Q: The target is the sulfur relay protein TusC/DsrF from Halotalea alkalilenta.

Target sequence: MPDTPVSLLIVVRHAPHGTSWLREALDLALVGATFGCEVALHFCDEGVMALVEGQGAGALGQKGTAPTLDVLALYDIERLYVDEASLSERGLDTEALAHEVEFAELAELVREYDRVFTF

Starting minibinder: GVEEFYEKFMEKFGSSSIEELIEFFRENLPELLEENGLSPYSERQIAFAKKVFEEVDSKEAVVTFVRAFYIVLDILLNQ

Computed backbone of the complex, before any changes:
């Protein structure tokens, strides 16, 4: 058995509003981290909107298990990646984002993780 | 095992209150983890579960959380 933690990549492709997809992605990320997995997130397509101020799951002050992106760091999830083309197509750059992220190509990133989940 | 736990939980979903579903999860999760060789006594895991159950306000939120647990446990147990 490997001595390293299991690594998880959570891909967020859907917009944060009108569905539960972002909440599901964040629940998985946080549970994974709580159980000792190495967790990273990648935002692409409409999912990049989760990175814009006021667009995240918790922007409206809703209570429950729908965590905001702000809580990821509390659980040692600091690897946040974004697809540059997805931002460019929407007229956004990293200064428009409420969170610190790193550009990464999803195809390259997928090879670095044991399991990949798409939301 | 984990699959059986999840199936039993989902059978209760339609007929149970939020409180009943949370209690089912709370009563069964520690033993499920221990029976599968996972550490049920991690302070981080216990604190996280307690916080989630204090803040959950819909049955759908409970299901989403339980599904995340199922996915992660399945990954860890079936490496």
């Amino acid at each position: 058995m490997p001595d390293t933690p299991v690594s998880l990549l959570i891909v967020v492709r859907h917009a944060p509003h009108g569905t539960s997809w972002l909440r599901e992605a964040l629940d998985l990320a946080l549970v994974g981290a709580t159980f000792g997995c190495e967790v990273a997130l990648h935002f692409c397509d409409e999912g990049v909107m989760a990175l814009v101020e006021g667009q995240g799951a918790g922007a409206l002050g809703q209570k429950g298990t729908a965590p905001t992106l702000d809580v990821l760091a509390l659980y040692d999830i600091e690897r946040l990646y974004v697809d540059e083309a997805s931002l460019s197509e929407r007229g956004l750059d990293t200064e428009a984002l409420a969170h610190e992220v790193e550009f990464a190509e999803l195809a390259e990133l997928v090879r670095e993780y044991d399991r990949v989940f798409t939301f | 095992g984990v699959e059986e736990f999840y199936e039993k939980f989902m059978e209760k979903f339609g007929s149970s209150s939020i409180e009943e579903l949370i209690e089912f999860f709370r009563e069964n999760l520690p033993e499920l983890l221990e029976e599968n060789g996972l550490s049920p006594y991690s302070e981080r895991q216990i604190a996280f579960a307690k916080k989630v159950f204090e803040e959950v306000d819909s049955k759908e939120a409970v299901v989403t959380f339980v599904r995340a647990f199922y996915i992660v446990l399945d990954i860890l147990l079936n490496q």

A: All structures and binding effects here are computed, not measured.

Q: The first trial swaps the binder's arginine 44 to leucine and valine 72 to asparagine. On the target, the arginine grazes Tyr75, while the valine rests against Val31, Gly32 and Phe35. What happens?

A: Computed binding goes down sharply, with no reliable pose. A polar amide probably suits that greasy patch poorly, though neither swap is tested alone.

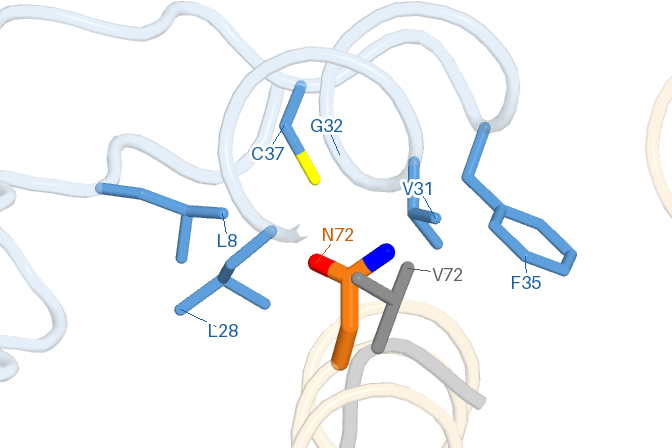
Valine 72 to asparagine near target Val31, Gly32 and Phe35, with the old side chain gray, the new orange and target residues blue. In every panel, a dashed line is a polar contact in that particular model; the text goes by what most predictions agree on, which may be fewer bonds.

Q: What about glutamate 55 to serine, alanine 68 to tyrosine and isoleucine 75 to tryptophan? These respectively skim the target's Lys63 to Thr65, nestle against Asp27, Leu28 and Val31, and touch Arg115 and Phe117.

A: The design is a poorer predicted binder, and its placement is uncertain. The large rings may not fit.

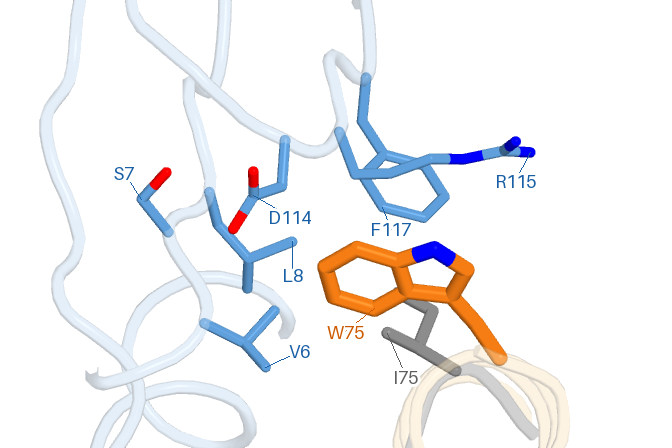
Isoleucine 75 to tryptophan, near target Arg115 and Phe117.

Q: And phenylalanine 48 to asparagine with glutamate 55 to arginine? The ring lies against the target's Leu30 and Tyr75; the glutamate makes only glancing contact.

A: Computed binding holds level. The binder shifts, and its Asn48 keeps Tyr75, adding a backbone hydrogen bond, while Arg55 brushes target Arg23. The ring seems dispensable.

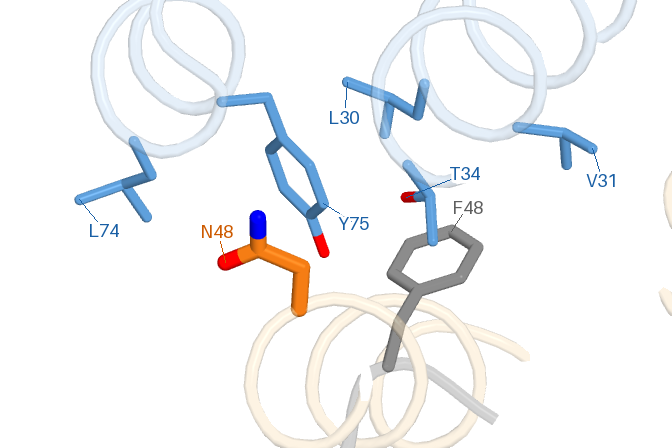
Phenylalanine 48 to asparagine, near target Leu30 and Tyr75.

Q: Next are phenylalanine 65 to tyrosine and leucine 76 to phenylalanine, where the old residues touch the target's Val31 and Phe35, respectively.

A: The pair is predicted to be harmless. Tyr65 keeps Val31, and Phe76 adds the target's Val6 and Cys37 without evident benefit.

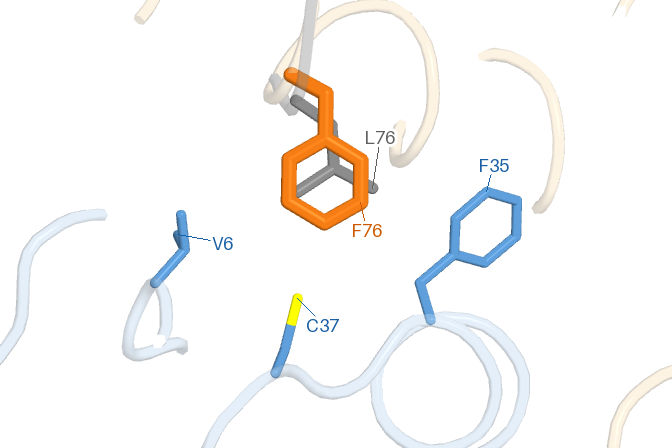
Leucine 76 to phenylalanine, near target Val6, Phe35 and Cys37.

Q: How about phenylalanine 48 to leucine, phenylalanine 65 to leucine and alanine 68 to valine? Between them, they cover the target's Asp27, Leu28, Leu30, Val31 and Tyr75.

A: This comes out behind in the prediction, without a dependable pose. Binder position 68 may lack room even for valine.

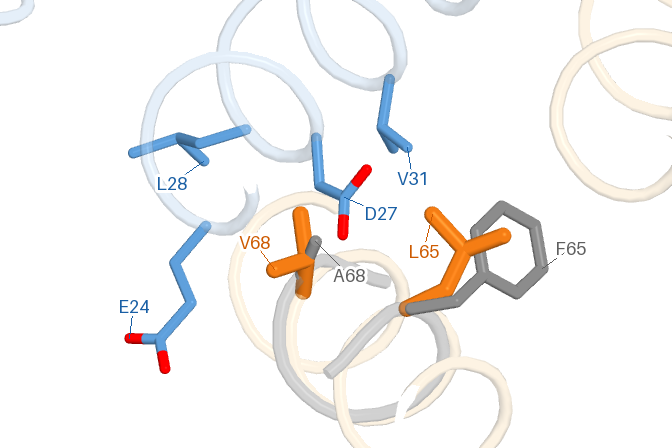
Alanine 68 to valine and phenylalanine 65 to leucine, near target Asp27, Leu28 and Val31.

Q: And glutamate 55 to lysine with phenylalanine 65 to methionine? The glutamate skims the target, and the ring touches its Val31.

A: Computed binding hardly moves. Lys55 finds no lasting partner, while Met65 lies against target Asp27 with a backbone hydrogen bond, perhaps compensating for losing Val31.

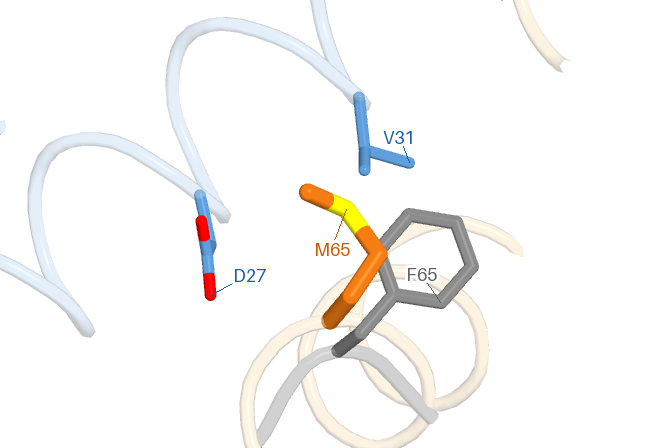
Phenylalanine 65 to methionine, near target Asp27 and Val31.

Q: What of valine 52 to asparagine, where the valine brushes target Thr65, with phenylalanine 65 to valine, replacing the ring on target Val31?

A: They are predicted to be harmless. Both new residues only graze the target's Arg23 and Asp27, so that ring appears to contribute little.

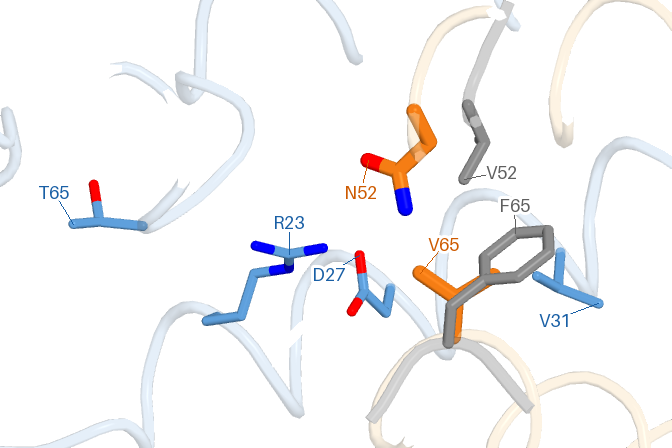
Phenylalanine 65 to valine and valine 52 to asparagine, near target Arg23, Asp27 and Val31.

Q: Now valine 56 to methionine, threonine 64 to glutamate and alanine 68 to leucine. The originals touch the target's Thr65, its Glu24, and its Asp27, Leu28 and Val31, respectively.

A: The design is a much poorer predicted binder, with no trustworthy pose. Leucine may crowd the target helix, and glutamate may repel its acidic residues.

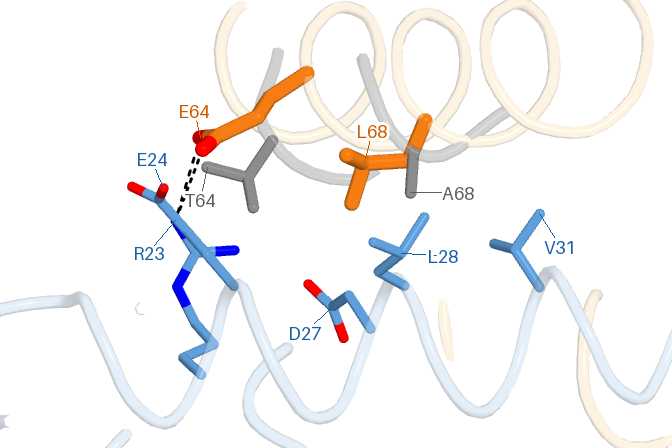
Alanine 68 to leucine and threonine 64 to glutamate, near target Glu24, Asp27 and Leu28.

Q: And glutamate 4 to arginine with leucine 73 to valine? The glutamate has no steady partner; the leucine touches target Phe35.

A: Computed binding goes up greatly, making this the current lead. Arg4 stays unengaged and Val73 keeps Phe35. Elsewhere, binder Arg44 meets target Thr34, Gln45 hydrogen-bonds to it, and Ala61 reaches target Arg23. The binder may seat better, but the swapped residues' contacts don't explain the gain.

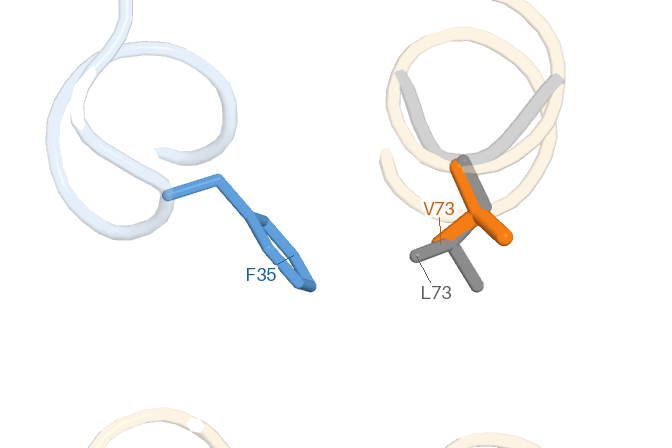
Leucine 73 to valine, beside target Phe35.

Q: What about glutamine 45 to methionine and alanine 61 to glycine? The glutamine hydrogen-bonds to target Thr34 and touches Phe35; the alanine touches Arg23.

A: The pair comes out ahead in the prediction and joins the current lead. Met45 lies against Thr34 and Phe35, while Gly61 nearly lets go of Arg23. Nonpolar packing may outweigh the lost hydrogen bonds, though either swap could be responsible.

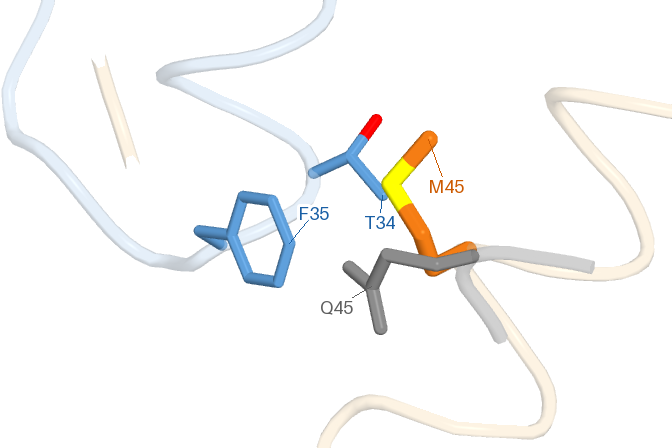
Glutamine 45 to methionine, near target Thr34 and Phe35.

Q: Next, tyrosine 41 to aspartate and isoleucine 71 to threonine. The tyrosine touches the target's Met1 and Phe35, hydrogen-bonding to the latter's backbone; the isoleucine touches Leu28 and Phe117.

A: This is predicted to be very harmful. Thr71 keeps both partners, but Asp41 merely brushes target Thr34, making the lost tyrosine the likelier cause.

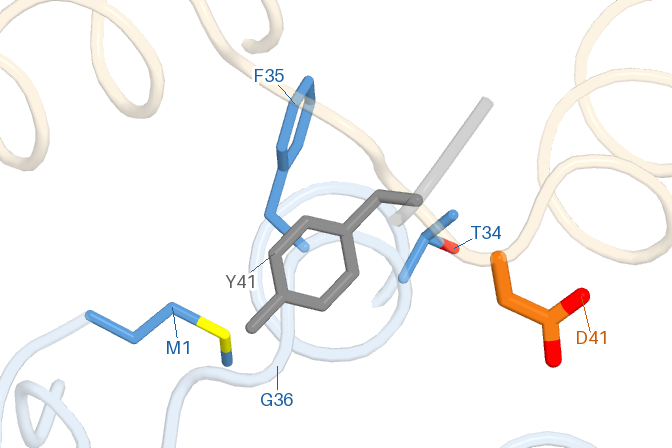
Tyrosine 41 to aspartate, near target Met1, Thr34 and Phe35.

Q: Suppose tyrosine 41 to aspartate, at target Phe35, comes with valine 52 to arginine, where the valine has no steady contact?

A: Computed binding goes down steeply. Arg52 forms a salt bridge with target Asp27, though close to the like-charged Arg23. Asp41 loses all steady contact, which probably outweighs that bridge.

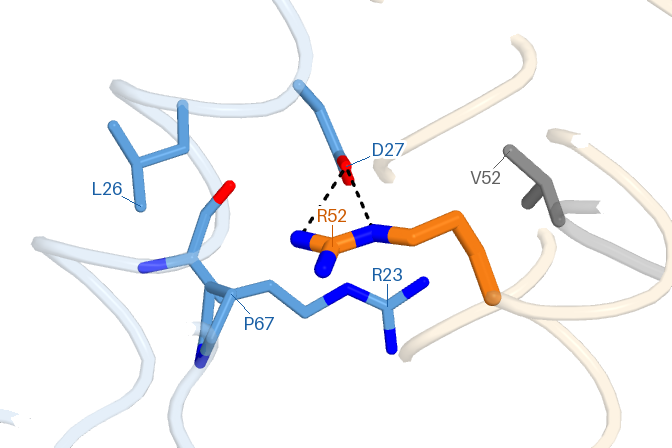
Valine 52 to arginine, near target Arg23, Asp27 and Pro67.

Q: And lysine 51 to histidine with leucine 76 to phenylalanine? The lysine grazes target Tyr75; the leucine touches Val6 and Phe35.

A: It comes out far behind in the prediction. His51 loses contact, and Phe76 trades target Val6 for Cys37. Phe76 was tolerated earlier, so the cause is unclear.

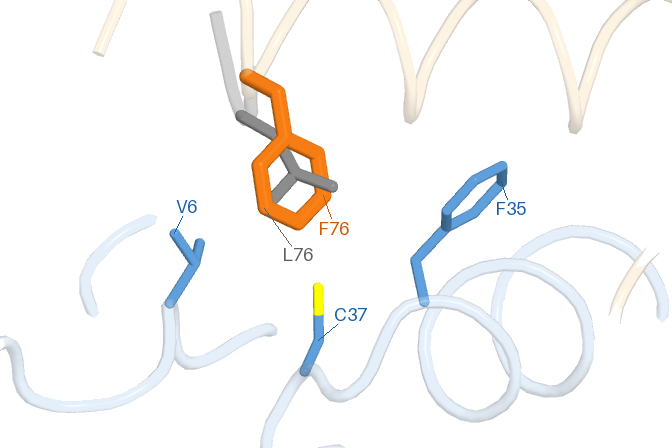
Leucine 76 to phenylalanine, near target Val6, Phe35 and Cys37.

Q: How do glycine 37 to tyrosine and tyrosine 41 to methionine fare? The loop glycine skims target Met1; the tyrosine holds Met1 and Phe35.

A: They give a far poorer predicted binder. Tyr37 still only skims Met1, and Met41 touches Phe35 without the hydrogen bond. Greasiness alone may not suffice there, though losing a flexible glycine could also hurt.

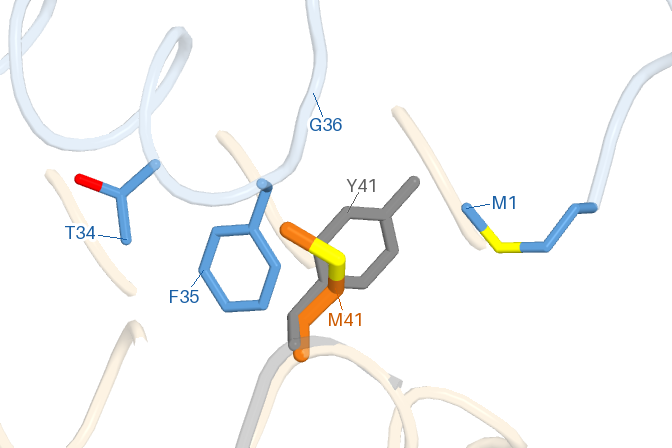
Tyrosine 41 to methionine, near target Met1 and Phe35.

Q: Now phenylalanine 48 to leucine, valine 52 to arginine and isoleucine 71 to threonine. The ring covers the target's Leu30, Val31 and Tyr75, the valine is unengaged, and the isoleucine touches Leu28 and Phe117.

A: Computed binding goes up, and all three enter the current lead. Leu48 and Thr71 retain those partners. Arg52 bridges to target Asp27 and makes a backbone hydrogen bond with Arg23, which also pairs with binder Glu55. These complementary charges plausibly help, and the earlier losses with Arg52 or Thr71 now point more toward Asp41.

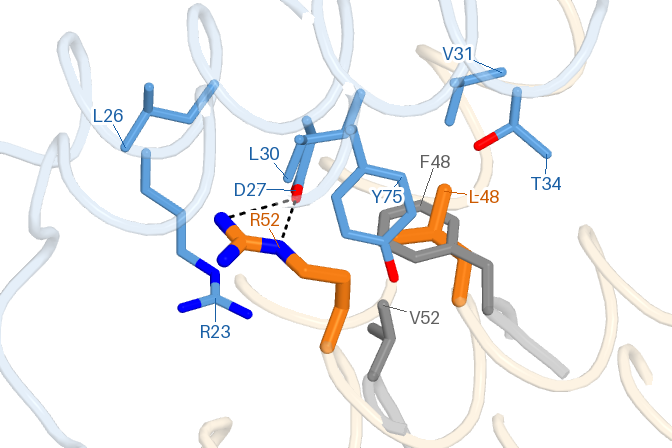
Phenylalanine 48 to leucine and valine 52 to arginine, near target Arg23, Asp27, Leu30 and Tyr75.

Q: What about tyrosine 41 to aspartate, threonine 64 to serine and valine 72 to isoleucine? On the target, the tyrosine holds Phe35, the threonine touches Glu24 and hydrogen-bonds to Asp27, and the valine meets Val31, Gly32 and Phe35.

A: The set is predicted to be harmful. Ser64 keeps the hydrogen bond and Ile72 adds target Leu28, but Asp41 abandons Phe35, again the likely cost.

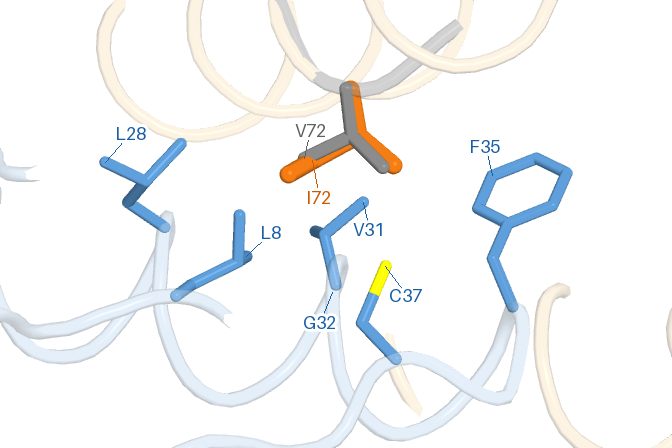
Valine 72 to isoleucine, near target Leu28, Val31 and Phe35.

Q: And tyrosine 41 to aspartate, valine 72 to isoleucine and isoleucine 75 to valine? The first two positions touch target Phe35, the third Arg115 and Phe117.

A: This comes out far behind in the prediction. Ile72 again reaches target Leu28, but Asp41 has no partner and the shorter Val75 loses Phe117, possibly compounding the damage.

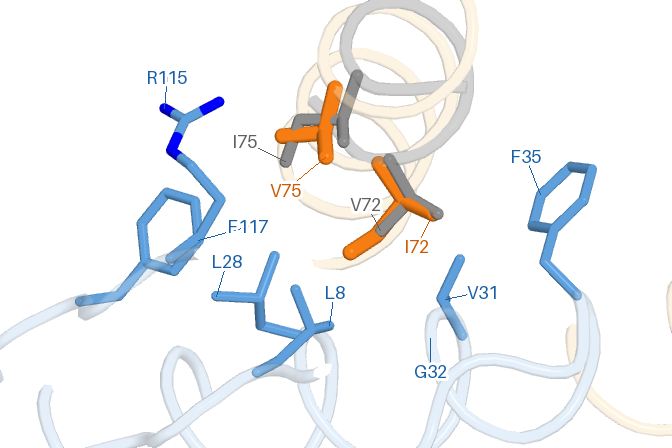
Valine 72 to isoleucine and isoleucine 75 to valine, near target Phe35, Arg115 and Phe117.

Q: What of valine 56 to alanine, threonine 64 to serine and valine 72 to isoleucine? They respectively graze the target's Arg23, meet Glu24 and Asp27, and sit against Val31, Gly32 and Phe35.

A: Computed binding stays about level. Ala56 still grazes Arg23, Ser64 keeps Asp27, and Ile72 adds Leu28. Tolerance of the latter two further implicates Asp41 in the earlier losses.

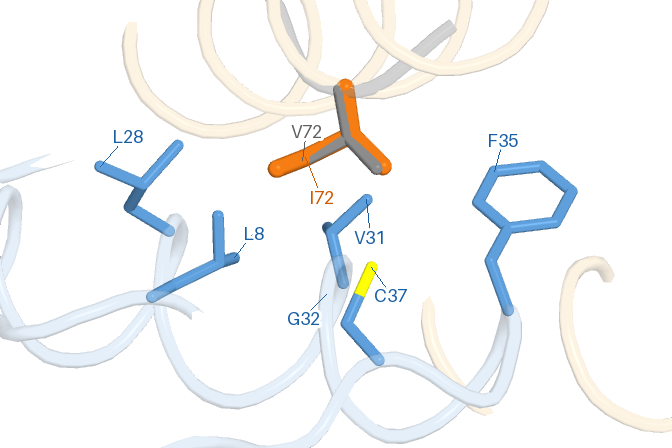
Valine 72 to isoleucine, near target Leu28, Gly32 and Phe35.

Q: And glutamate 55 to glutamine with valine 72 to isoleucine? The glutamate forms a salt bridge with target Arg23; the valine occupies the patch beside Phe35.

A: Together they are predicted to be harmless, leaving the current lead unchanged. Ile72 adds target Leu28 and Gln55 loses the bridge, which therefore seems optional.

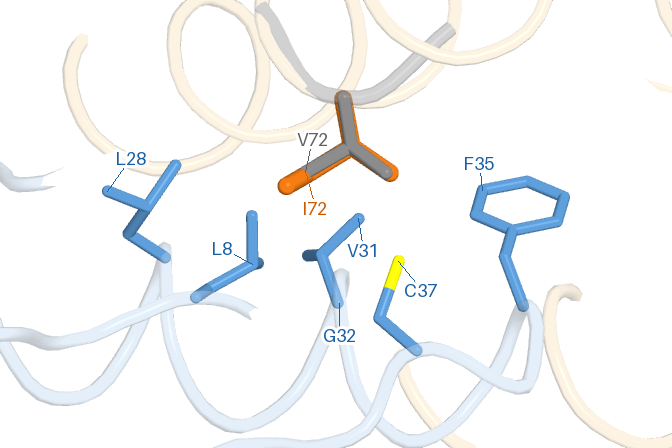
Valine 72 to isoleucine, near target Val31, Gly32 and Phe35.

Q: Which design is best overall?

A: The one carrying Arg4, Met45, Leu48, Arg52, Gly61, Thr71 and Val73, a far better predicted binder than the start: GVERFYEKFMEKFGSSSIEELIEFFRENLPELLEENGLSPYSERMIALAKKRFEEVDSKEGVVTFVRAFYTVVDILLNQ

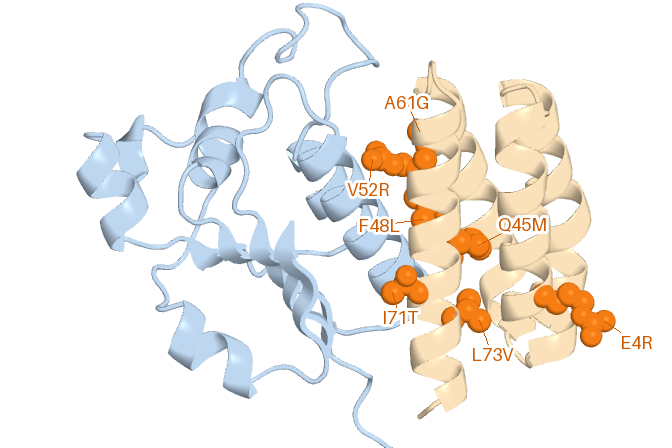
The final complex, with the target pale blue, the binder pale orange and side chains differing from the start as orange spheres.

Q: What does this target want from a binder?

A: The predictions favor nonpolar cover around the target's Val31 and Phe35, from binder Met45, Leu48, Phe69, Val73, Leu76, and valine or isoleucine at 72. Tyr41 appears especially valuable, combining ring packing with a hydrogen bond to the target's backbone. Binder position 68 seems to need a small alanine, while Ile75 reaches target Phe117. At target Asp27, the predictions favor the binder's positive Arg52 and a hydroxyl at 64. Binder positions 55 and 65 look forgiving.

They disfavor replacing Tyr41 or enlarging Ala68 and, less certainly, a polar residue at 72, an acid at 64 or resizing Ile75. Every trial combines swaps, so these individual preferences remain inferences.